User: I have an antibody Fv modelled against the phosphocarrier protein HPr from Eubacteriales incertae sedis. How does it sit?

Target: MAEMHTKIKNKTGLHARPASAFTEFCKGYPNEITLLNGEKEINPKSIISILAGGISKGTELKVVVEGEDAGKVCREIAGFLDGLEG

Starting design: VH: EVQLVESGGGLVQPGGSLRLSCVASGLSLSRRRMSWVRQAPGKGLEWVSAISRRGKLTYYSDSVKGRFTISRDSSMNTLYLQMDSLRVEDTAVYFCARVGDFEITFFKVYLSTLGYWGQGTLVTVSS VL: QSVVTQPPSVSAAPGQKVTISCSGGSFGDDLNGVSWYQQLPGTAPKLLIYDNNKRPSGIPDRFSGSKSGTSATLDITGLQTGDEADYYCGTTDSSGTKLVFGGGTKLTVL

Modelled complex:
Amino acid sequence: MAEMHTKIKNKTGLHARPASAFTEFCKGYPNEITLLNGEKEINPKSIISILAGGISKGTELKVVVEGEDAGKVCREIAGFLDGLEG
Amino acid sequence: EVQLVESGGGLVQPGGSLRLSCVASGLSLSRRRMSWVRQAPGKGLEWVSAISRRGKLTYYSDSVKGRFTISRDSSMNTLYLQMDSLRVEDTAVYFCARVGDFEITFFKVYLSTLGYWGQGTLVTVSS
Amino acid sequence: QSVVTQPPSVSAAPGQKVTISCSGGSFGDDLNGVSWYQQLPGTAPKLLIYDNNKRPSGIPDRFSGSKSGTSATLDITGLQTGDEADYYCGTTDSSGTKLVFGGGTKLTVL
């Protein structure tokens, strides 16, 4: 299990196109992935879960990854989030 | 008050089966990594099995893989360990444990941090 | 599976300091935190130190930990007779999925 803190920088956060792109990115991993927005638990492989998560510009998230290569996967997810545009 | 209470231990013959339960109060077992850890009489701690936050992944030590099955019922706040094809060397006190709730300011691998422990249930495998 | 090594026993007088060592190949990965557990006679283990050097709430600062290279230590100062226990270090294995404990160290307070 690996954990990393990250902060959403893009203007629209995880809504609309960024949310869809991120969901597809996360579905490419066999790992169990969780985002934590305070007490809210978000399954990033579920577009409905992301959209209900209230993730906007400036939101601080904890990325939690279980399974093989959890450290590498965790860094890649945080990198994707850091690279969001729009 | 936080408690984890294991049950289901007892005396069983080699080749037999037991199902251990761990019930939590004051503490949720849903959406948290849970583990079973055992300790043979007079010996050290040995990690046995774990289940991931949402239960999609299960992990086993090589010594029990294929014989033991970890599962969780979140509605009953209960963790299980089904133990089949038991051997004399499986004789131990079995502890239920949950990861702690710790603040992390850095990127870390956190698998070794068991913050909550039950008092254990004894399994004796003997002819 | 990786072996995590601890001395089988250590001892010191009340009020003194003791150091318990722990070594393992996976300790060199700075993503792997080392945890320390106290097991008093006849009881369940209790977490003392997490992430190398952090104390959970309720653990006094006379317990401290560190990790350097492939080695970790637990320091206990101001030893009390109630500190007599077995002490275990724990970490993740090289796969990142399994927990590995050291063999344990018996502390005797003479």

Reply: Numbering runs sequentially along each chain. Heavy-chain CDR-H2, spanning Ser52 to Tyr59, lies across the target's acidic strand residues Glu32 and Glu66. In CDR-H1, Arg31 and Arg33 form salt bridges with target Glu41 and Glu66, respectively. CDR-H3 meets the target's first strand, while light-chain CDR-L3 reaches target Met1, Gly67 and Glu68. All structures and binding effects here are computed, not measured.

User: What does heavy-chain R33K/Y110E/L111M with light-chain T97N do?

Reply: Arg33 pairs with target Glu66, Tyr110 and Leu111 graze the target's N-terminus, and Thr97 rests on target Gly67 and Glu68. Predicted binding is reduced. Lys33 keeps the salt bridge, but Asn97 loses Glu68 and heavy-chain Tyr59 slips off Gly67, perhaps loosening that edge.

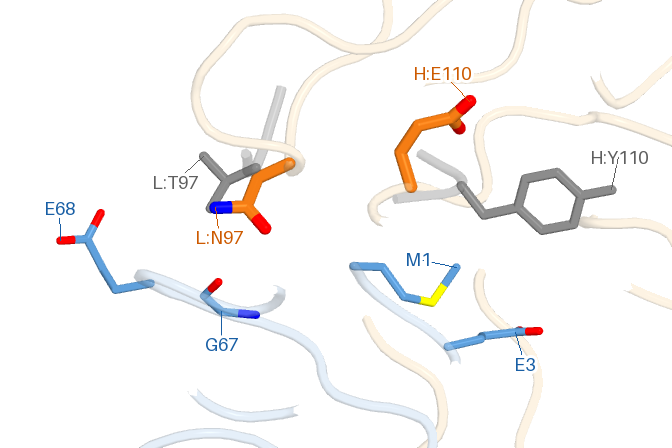
Heavy-chain Y110E and light-chain T97N near target Met1, Glu3, Gly67 and Glu68, with old side chains gray, new ones orange and target residues blue. Dashes in these pictures mark polar contacts in a single prediction; a bond that most other predictions lack is treated as absent in the text.

User: And heavy-chain L57Y/Y59R/F102I?

Reply: Leu57 packs against target Glu32 and Glu66, Tyr59 hydrogen-bonds to Glu66 and the Gly67 backbone, and Phe102 skims target Lys62. This is a much poorer predicted binder, with no reliable placement. The CDR-H2 edits seem likelier causes, since they replace established contacts.

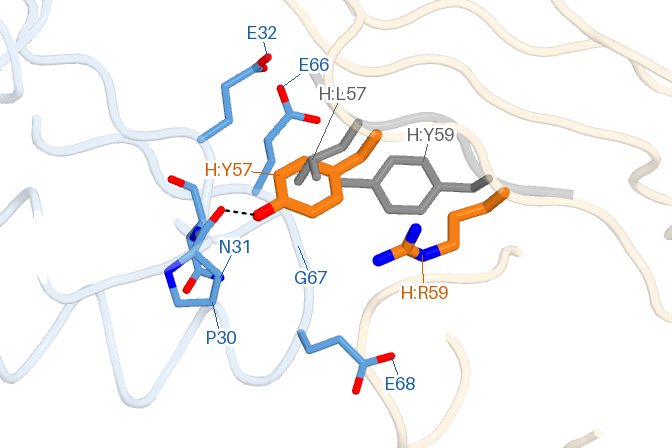
Heavy-chain L57Y/Y59R beside target Glu32, Glu66 and Gly67.

User: What about heavy-chain R53L/Y59N?

Reply: Besides Tyr59, this replaces Arg53, which pairs with target Glu41, packs on Val64 and makes backbone hydrogen bonds to Glu32 and Glu66. The modelled interface deteriorates, and the pose becomes uncertain. Both side chains shrink, possibly leaving too little contact.

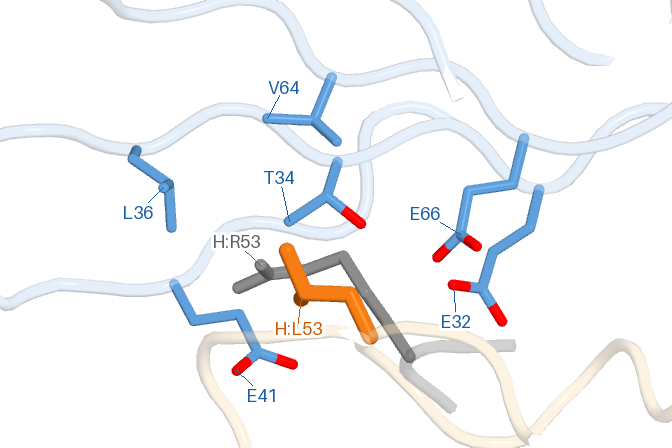
Heavy-chain R53L among target Glu32, Glu41, Val64 and Glu66.

User: Heavy-chain K56Y/L57H/V99I/V109D?

Reply: Lys56 and Leu57 both lie against target Glu32, while the valines brush target Met1. By the model, this mutant is far less likely to bind. No dependable pose emerges; rings at 56 and 57 may crowd Glu32.

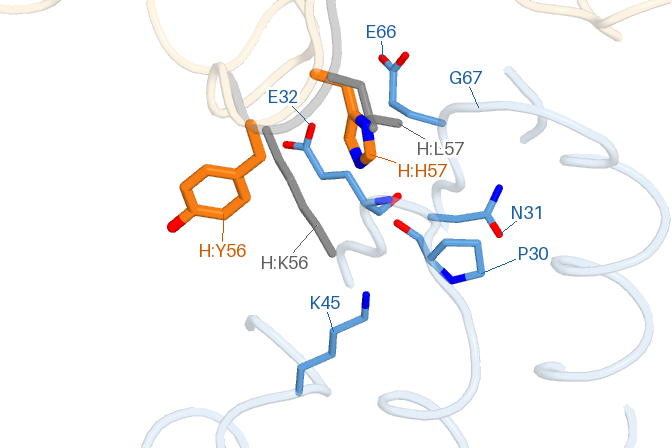
Heavy-chain K56Y/L57H around target Glu32 and Glu66.

User: How does heavy-chain L57Q/Y59N/V109G with light-chain S95E fare?

Reply: Leu57 and Tyr59 flank target Glu66, Val109 grazes the N-terminus, and Ser95 sits near target Glu68 and Asp69. Predicted binding is sharply reduced, with no settled pose. Lost CDR-H2 packing could be responsible, as could adding an acid beside acids.

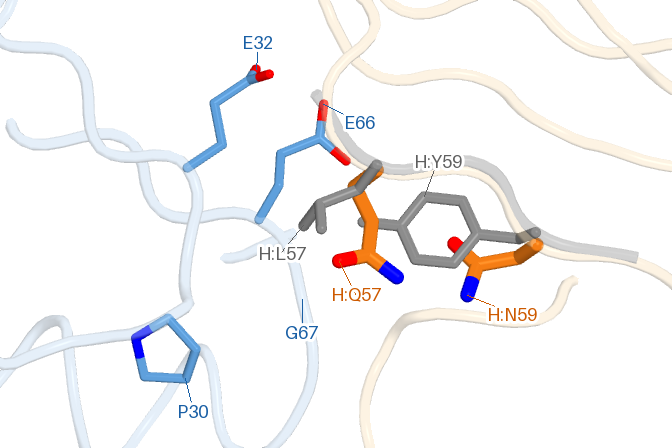
Heavy-chain L57Q/Y59N, laid onto the baseline pose, near target Glu32, Glu66 and Gly67.

User: And heavy-chain S52G/G55S/F106W/V109I?

Reply: Ser52 and the Gly55 backbone hydrogen-bond to target Glu32; Phe106 and Val109 touch little. The modelled interface deteriorates severely, and no placement is trustworthy. Removing the serine hydroxyl and replacing a flexible glycine may disturb the loop around Glu32.

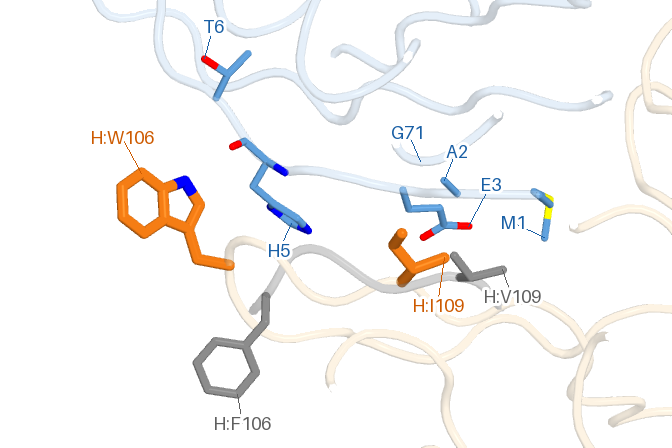
Heavy-chain F106W/V109I, laid onto the baseline pose, near target Met1, Ala2, His5 and Thr6.

User: What happens with heavy-chain R31I and light-chain S95F?

Reply: Arg31 pairs with target Glu41, and Ser95 skims Glu68 and Asp69. The mutant is a poorer predicted binder. Ile31 makes no lasting contact, and heavy-chain Arg33 and Tyr59 lose their bonds to target Glu66. A new salt bridge from heavy-chain Arg32 to target Glu3 apparently cannot compensate.

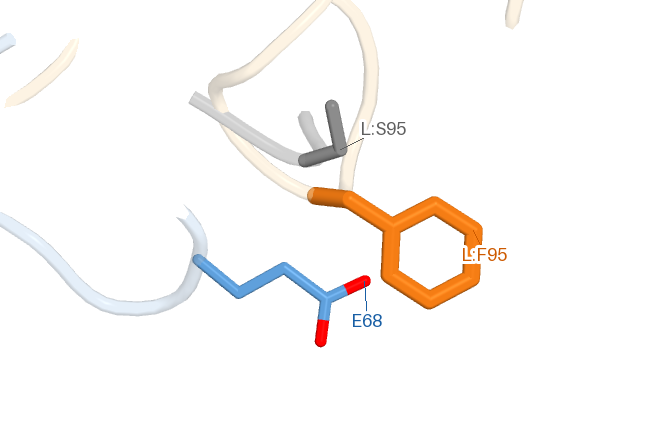
Light-chain S95F beside target Glu68.

User: Heavy-chain S52G/Y59H?

Reply: Ser52 hydrogen-bonds to target Glu32, and Tyr59 to target Glu66. Binding is far less likely, by the model, and the pose is unresolved. Both edits fall in CDR-H2, suggesting that this loop anchors the complex.

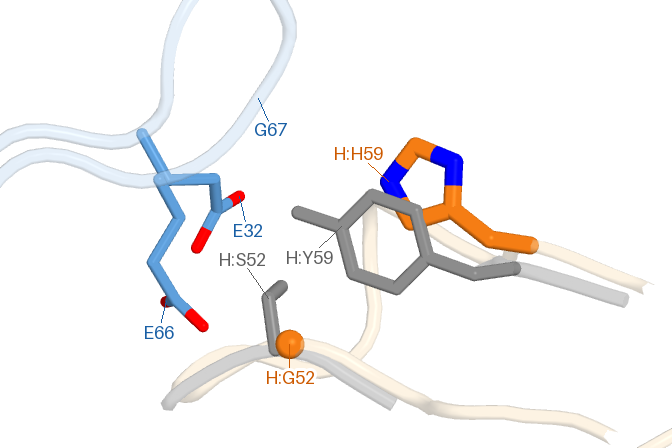
Heavy-chain S52G/Y59H near target Glu32, Glu66 and Gly67.

User: What about heavy-chain K56S/D101S/Y110K/L111H?

Reply: Lys56 lies on target Glu32, Asp101 has no steady partner, and Tyr110 and Leu111 graze target Met1. Predicted binding is essentially unchanged, so the starting design remains the baseline. Ser56 adds a hydrogen bond to Glu32, and His111 bonds backbone to backbone with Met1. The lysine's charge seems dispensable.

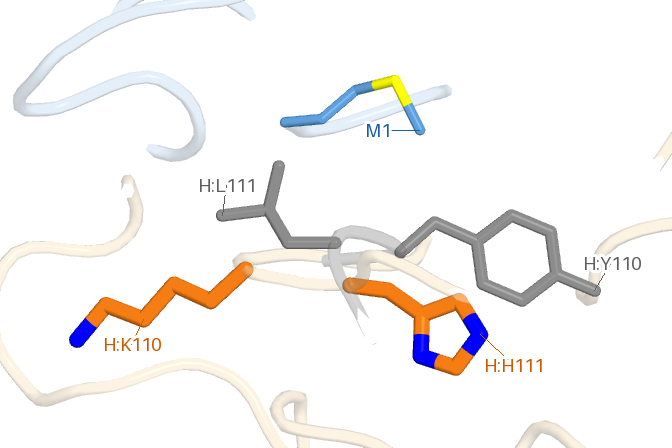
Heavy-chain Y110K/L111H near target Met1, with the old binder laid onto the new pose.

User: And heavy-chain I104N/Y110M?

Reply: Ile104 packs on target Glu3, which Tyr110 only brushes. The modelled interface holds about level. Asn104 swaps packing for a hydrogen bond to Glu3, apparently an even trade, and Met110 stays peripheral.

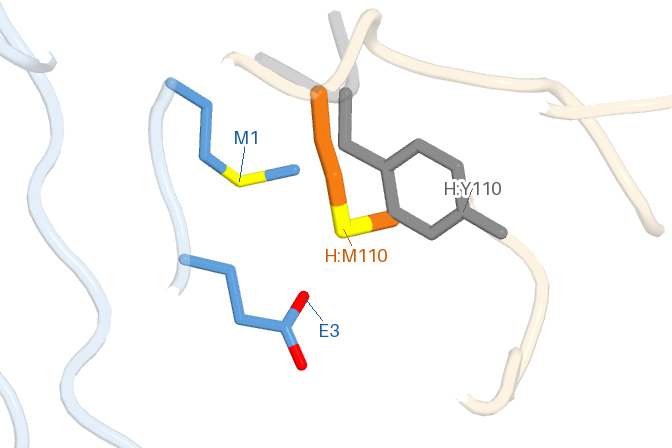
Heavy-chain Y110M near target Met1 and Glu3.

User: Heavy-chain R54F/I104V/Y110G/L111I?

Reply: Arg54 hydrogen-bonds to target Glu32, Thr34 and the Ile33 backbone; the others lie by the target's N-terminus. Predicted binding is reduced despite added CDR-H3 contacts. Phe54 keeps the backbone bond to Glu32, but its ring cannot supply the others, which probably explains the drop.

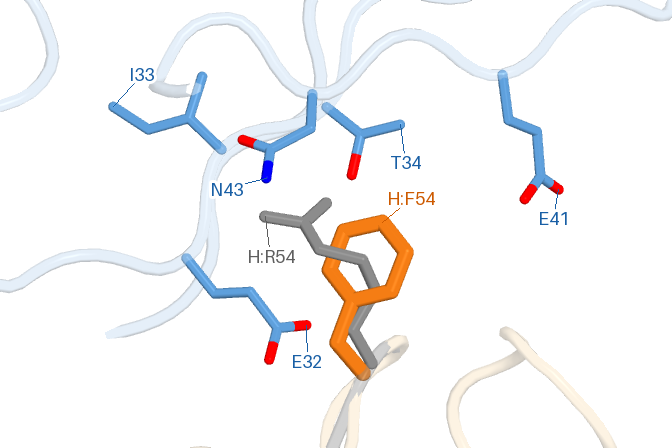
Heavy-chain R54F against target Glu32, Ile33 and Thr34.

User: What does heavy-chain K56S/Y59F do?

Reply: Lys56 rests on target Glu32, while Tyr59 bonds to target Glu66 and Gly67. This is a better predicted binder and becomes the baseline. Ser56 hydrogen-bonds to Glu32, Phe59 still covers Gly67, and heavy-chain Arg53 gains packing on target Thr34 and Leu36. Position 59 seems to need its six-membered ring more than its hydroxyl, though neither edit is tested alone.

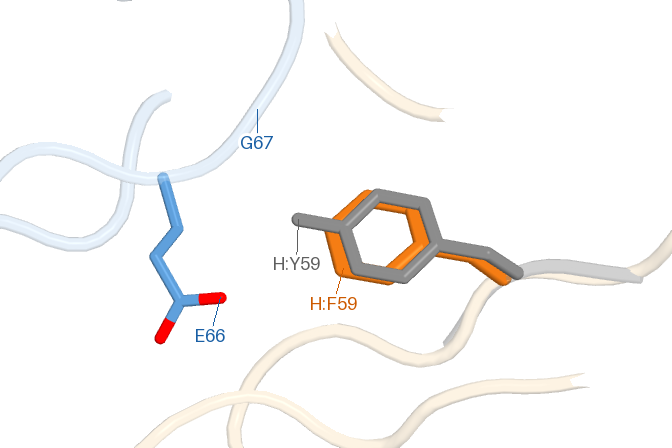
Heavy-chain Y59F beside target Glu66 and Gly67.

User: And heavy-chain K108H/T113K?

Reply: In the new baseline, Lys108 bonds backbone to backbone with target Glu3, and Thr113 has no stable contact. Predicted binding is about the same, so neither edit is kept. His108 merely grazes Glu3, suggesting that the lost bond matters little.

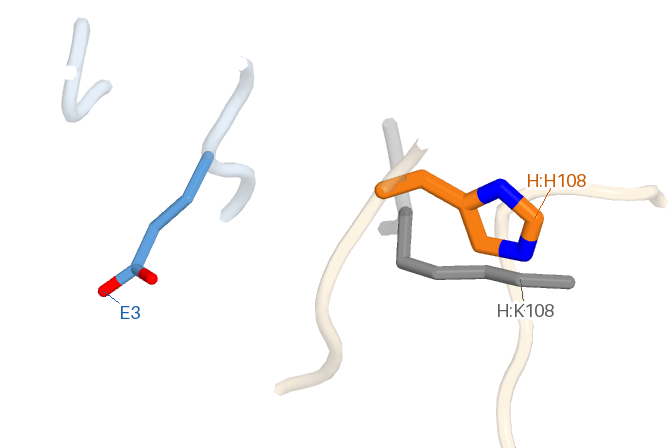
Heavy-chain K108H near target Glu3.

User: How about heavy-chain I104Y/F107L/L111M?

Reply: Ile104 packs on target Glu3 and His5; Phe107 on target Met4, Gly71, Cys74 and Arg75; and Leu111 skims Met1. The modelled interface improves, making this the baseline. Tyr104 lies on His5, Leu107 bonds to the His5 backbone and packs on target Thr6, and Met111 covers target Ala2. CDR-H3 appears to settle differently along the first strand, an effect the edits may share.

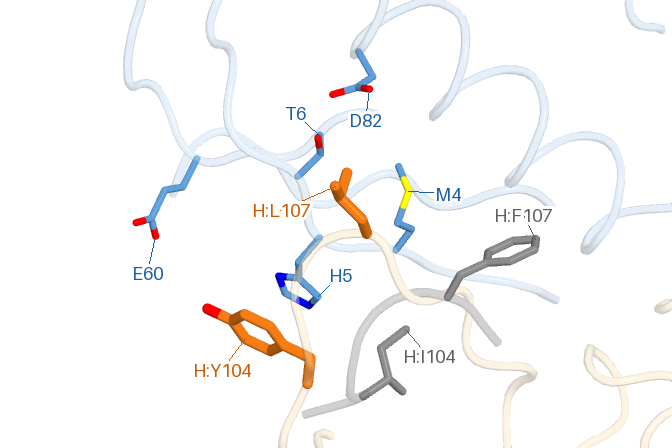
Heavy-chain I104Y/F107L near target Met4, His5 and Thr6, with the old binder laid onto the new pose.

User: Heavy-chain R31K/G55I/L57G/F106V?

Reply: Arg31 pairs with target Glu41, Gly55 and Leu57 border Glu32, and Phe106 now packs on target His5, Thr6 and Glu60. The mutant is a far poorer predicted binder, without a credible pose. Trimming Leu57 and Phe106 plausibly strips packing from both CDR-H2 and CDR-H3.

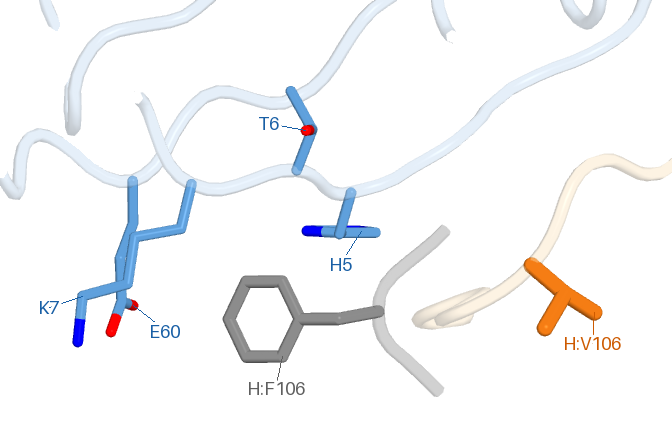
Heavy-chain F106V, laid onto the baseline pose, near target His5, Thr6, Lys7 and Glu60.

User: And heavy-chain L57R/L107I/Y110R/M111R?

Reply: Leu57 packs on target Glu32 and Glu66, Leu107 and Tyr110 bond to the first strand's backbone, and Met111 covers target Ala2. Predicted binding is greatly reduced. Arg110 gains a salt bridge to target Glu3, but Ile107 loses the His5 bond, and Arg57 reaches toward target Pro30, close to positively charged Lys45. Repulsion and weaker strand pairing probably outweigh the gain.

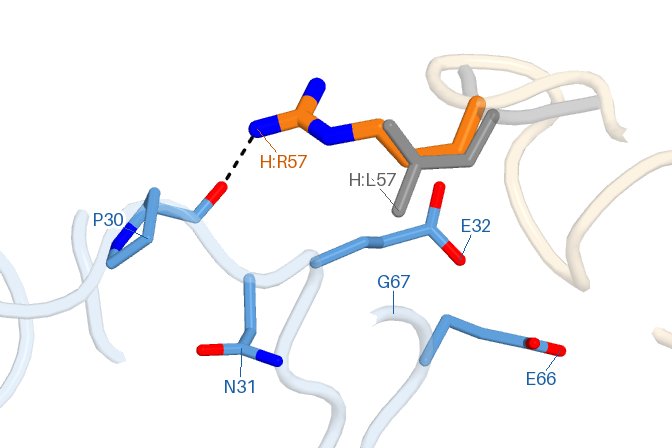
Heavy-chain L57R near target Pro30, Glu32 and Glu66.

User: What about heavy-chain R53Y/Y104W/Y110S with light-chain L99N?

Reply: Arg53 pairs with target Glu41 and packs on Thr34 and Leu36, Tyr104 rests on target His5, Tyr110 bonds to the Glu3 backbone, and Leu99 has no regular partner. By the model, this mutant is more likely to bind, and it becomes the baseline. Tyr53 keeps the backbone bonds and covers target Met1, Thr34 and Val64, Trp104 adds a hydrogen bond to His5, and Ser110 retains the Glu3 bond. Aromatic packing may more than repay the lost salt bridge.

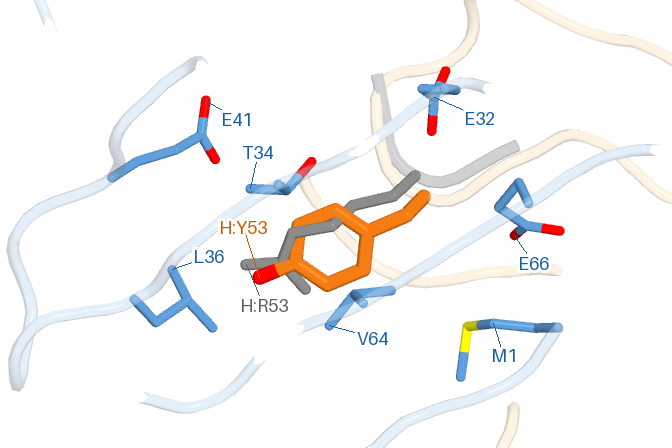
Heavy-chain R53Y among target Met1, Thr34, Glu41 and Val64.

User: And heavy-chain S52N/G55N with light-chain S95T?

Reply: Ser52 hydrogen-bonds to target Glu32, Gly55 grazes it, and Ser95 bonds backbone to backbone with target Asp69. The modelled interface deteriorates markedly, leaving the pose in doubt. The CDR-H2 turn may depend on the exact fit of serine and glycine.

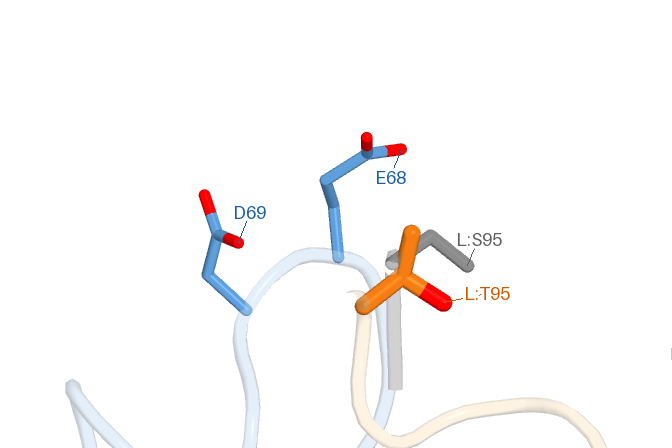
Light-chain S95T beside target Glu68 and Asp69.

User: Which design comes out best overall?

Reply: The one carrying heavy-chain R53Y/K56S/Y59F/I104W/F107L/Y110S/L111M and light-chain L99N. It is a far better predicted binder than the start, with a confidently modelled interface.

Final design: VH: EVQLVESGGGLVQPGGSLRLSCVASGLSLSRRRMSWVRQAPGKGLEWVSAISYRGSLTFYSDSVKGRFTISRDSSMNTLYLQMDSLRVEDTAVYFCARVGDFEWTFLKVSMSTLGYWGQGTLVTVSS VL: QSVVTQPPSVSAAPGQKVTISCSGGSFGDDLNGVSWYQQLPGTAPKLLIYDNNKRPSGIPDRFSGSKSGTSATLDITGLQTGDEADYYCGTTDSSGTKNVFGGGTKLTVL

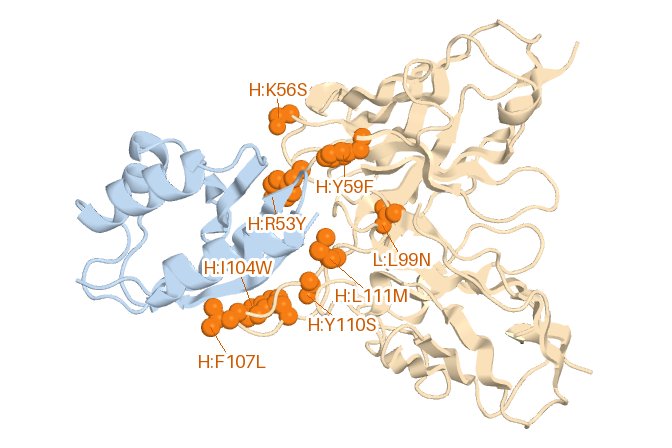
The whole final complex, with the target pale blue, the binder pale orange and side chains that differ from the start as orange spheres.

User: So what does this target want?

Reply: The predictions favor a heavy chain that surrounds target Glu32 with hydrogen bonds, from small serines at 52 and 56 and arginine at 54, with glycine at 55 and leucine at 57. Arg31 and Arg33 answer the target's Glu41 and Glu66, while aromatic rings at 53 and 59 cover its Val64 and Gly67.

In CDR-H3, they favor backbone pairing with the target's first strand through 107, 110 and 112, large aromatics at 104 and 106 beside target His5, and nonpolar packing from Leu107, Val109 and Met111. Light-chain Leu31, Ser95, Gly96 and Thr97 complete the contact.

Avoid replacing heavy-chain Ser52, Gly55 or Leu57, removing the six-membered ring at 59, or placing positive charge near target Lys45. Every mutant doing so has reduced predicted binding, although each carries other edits too.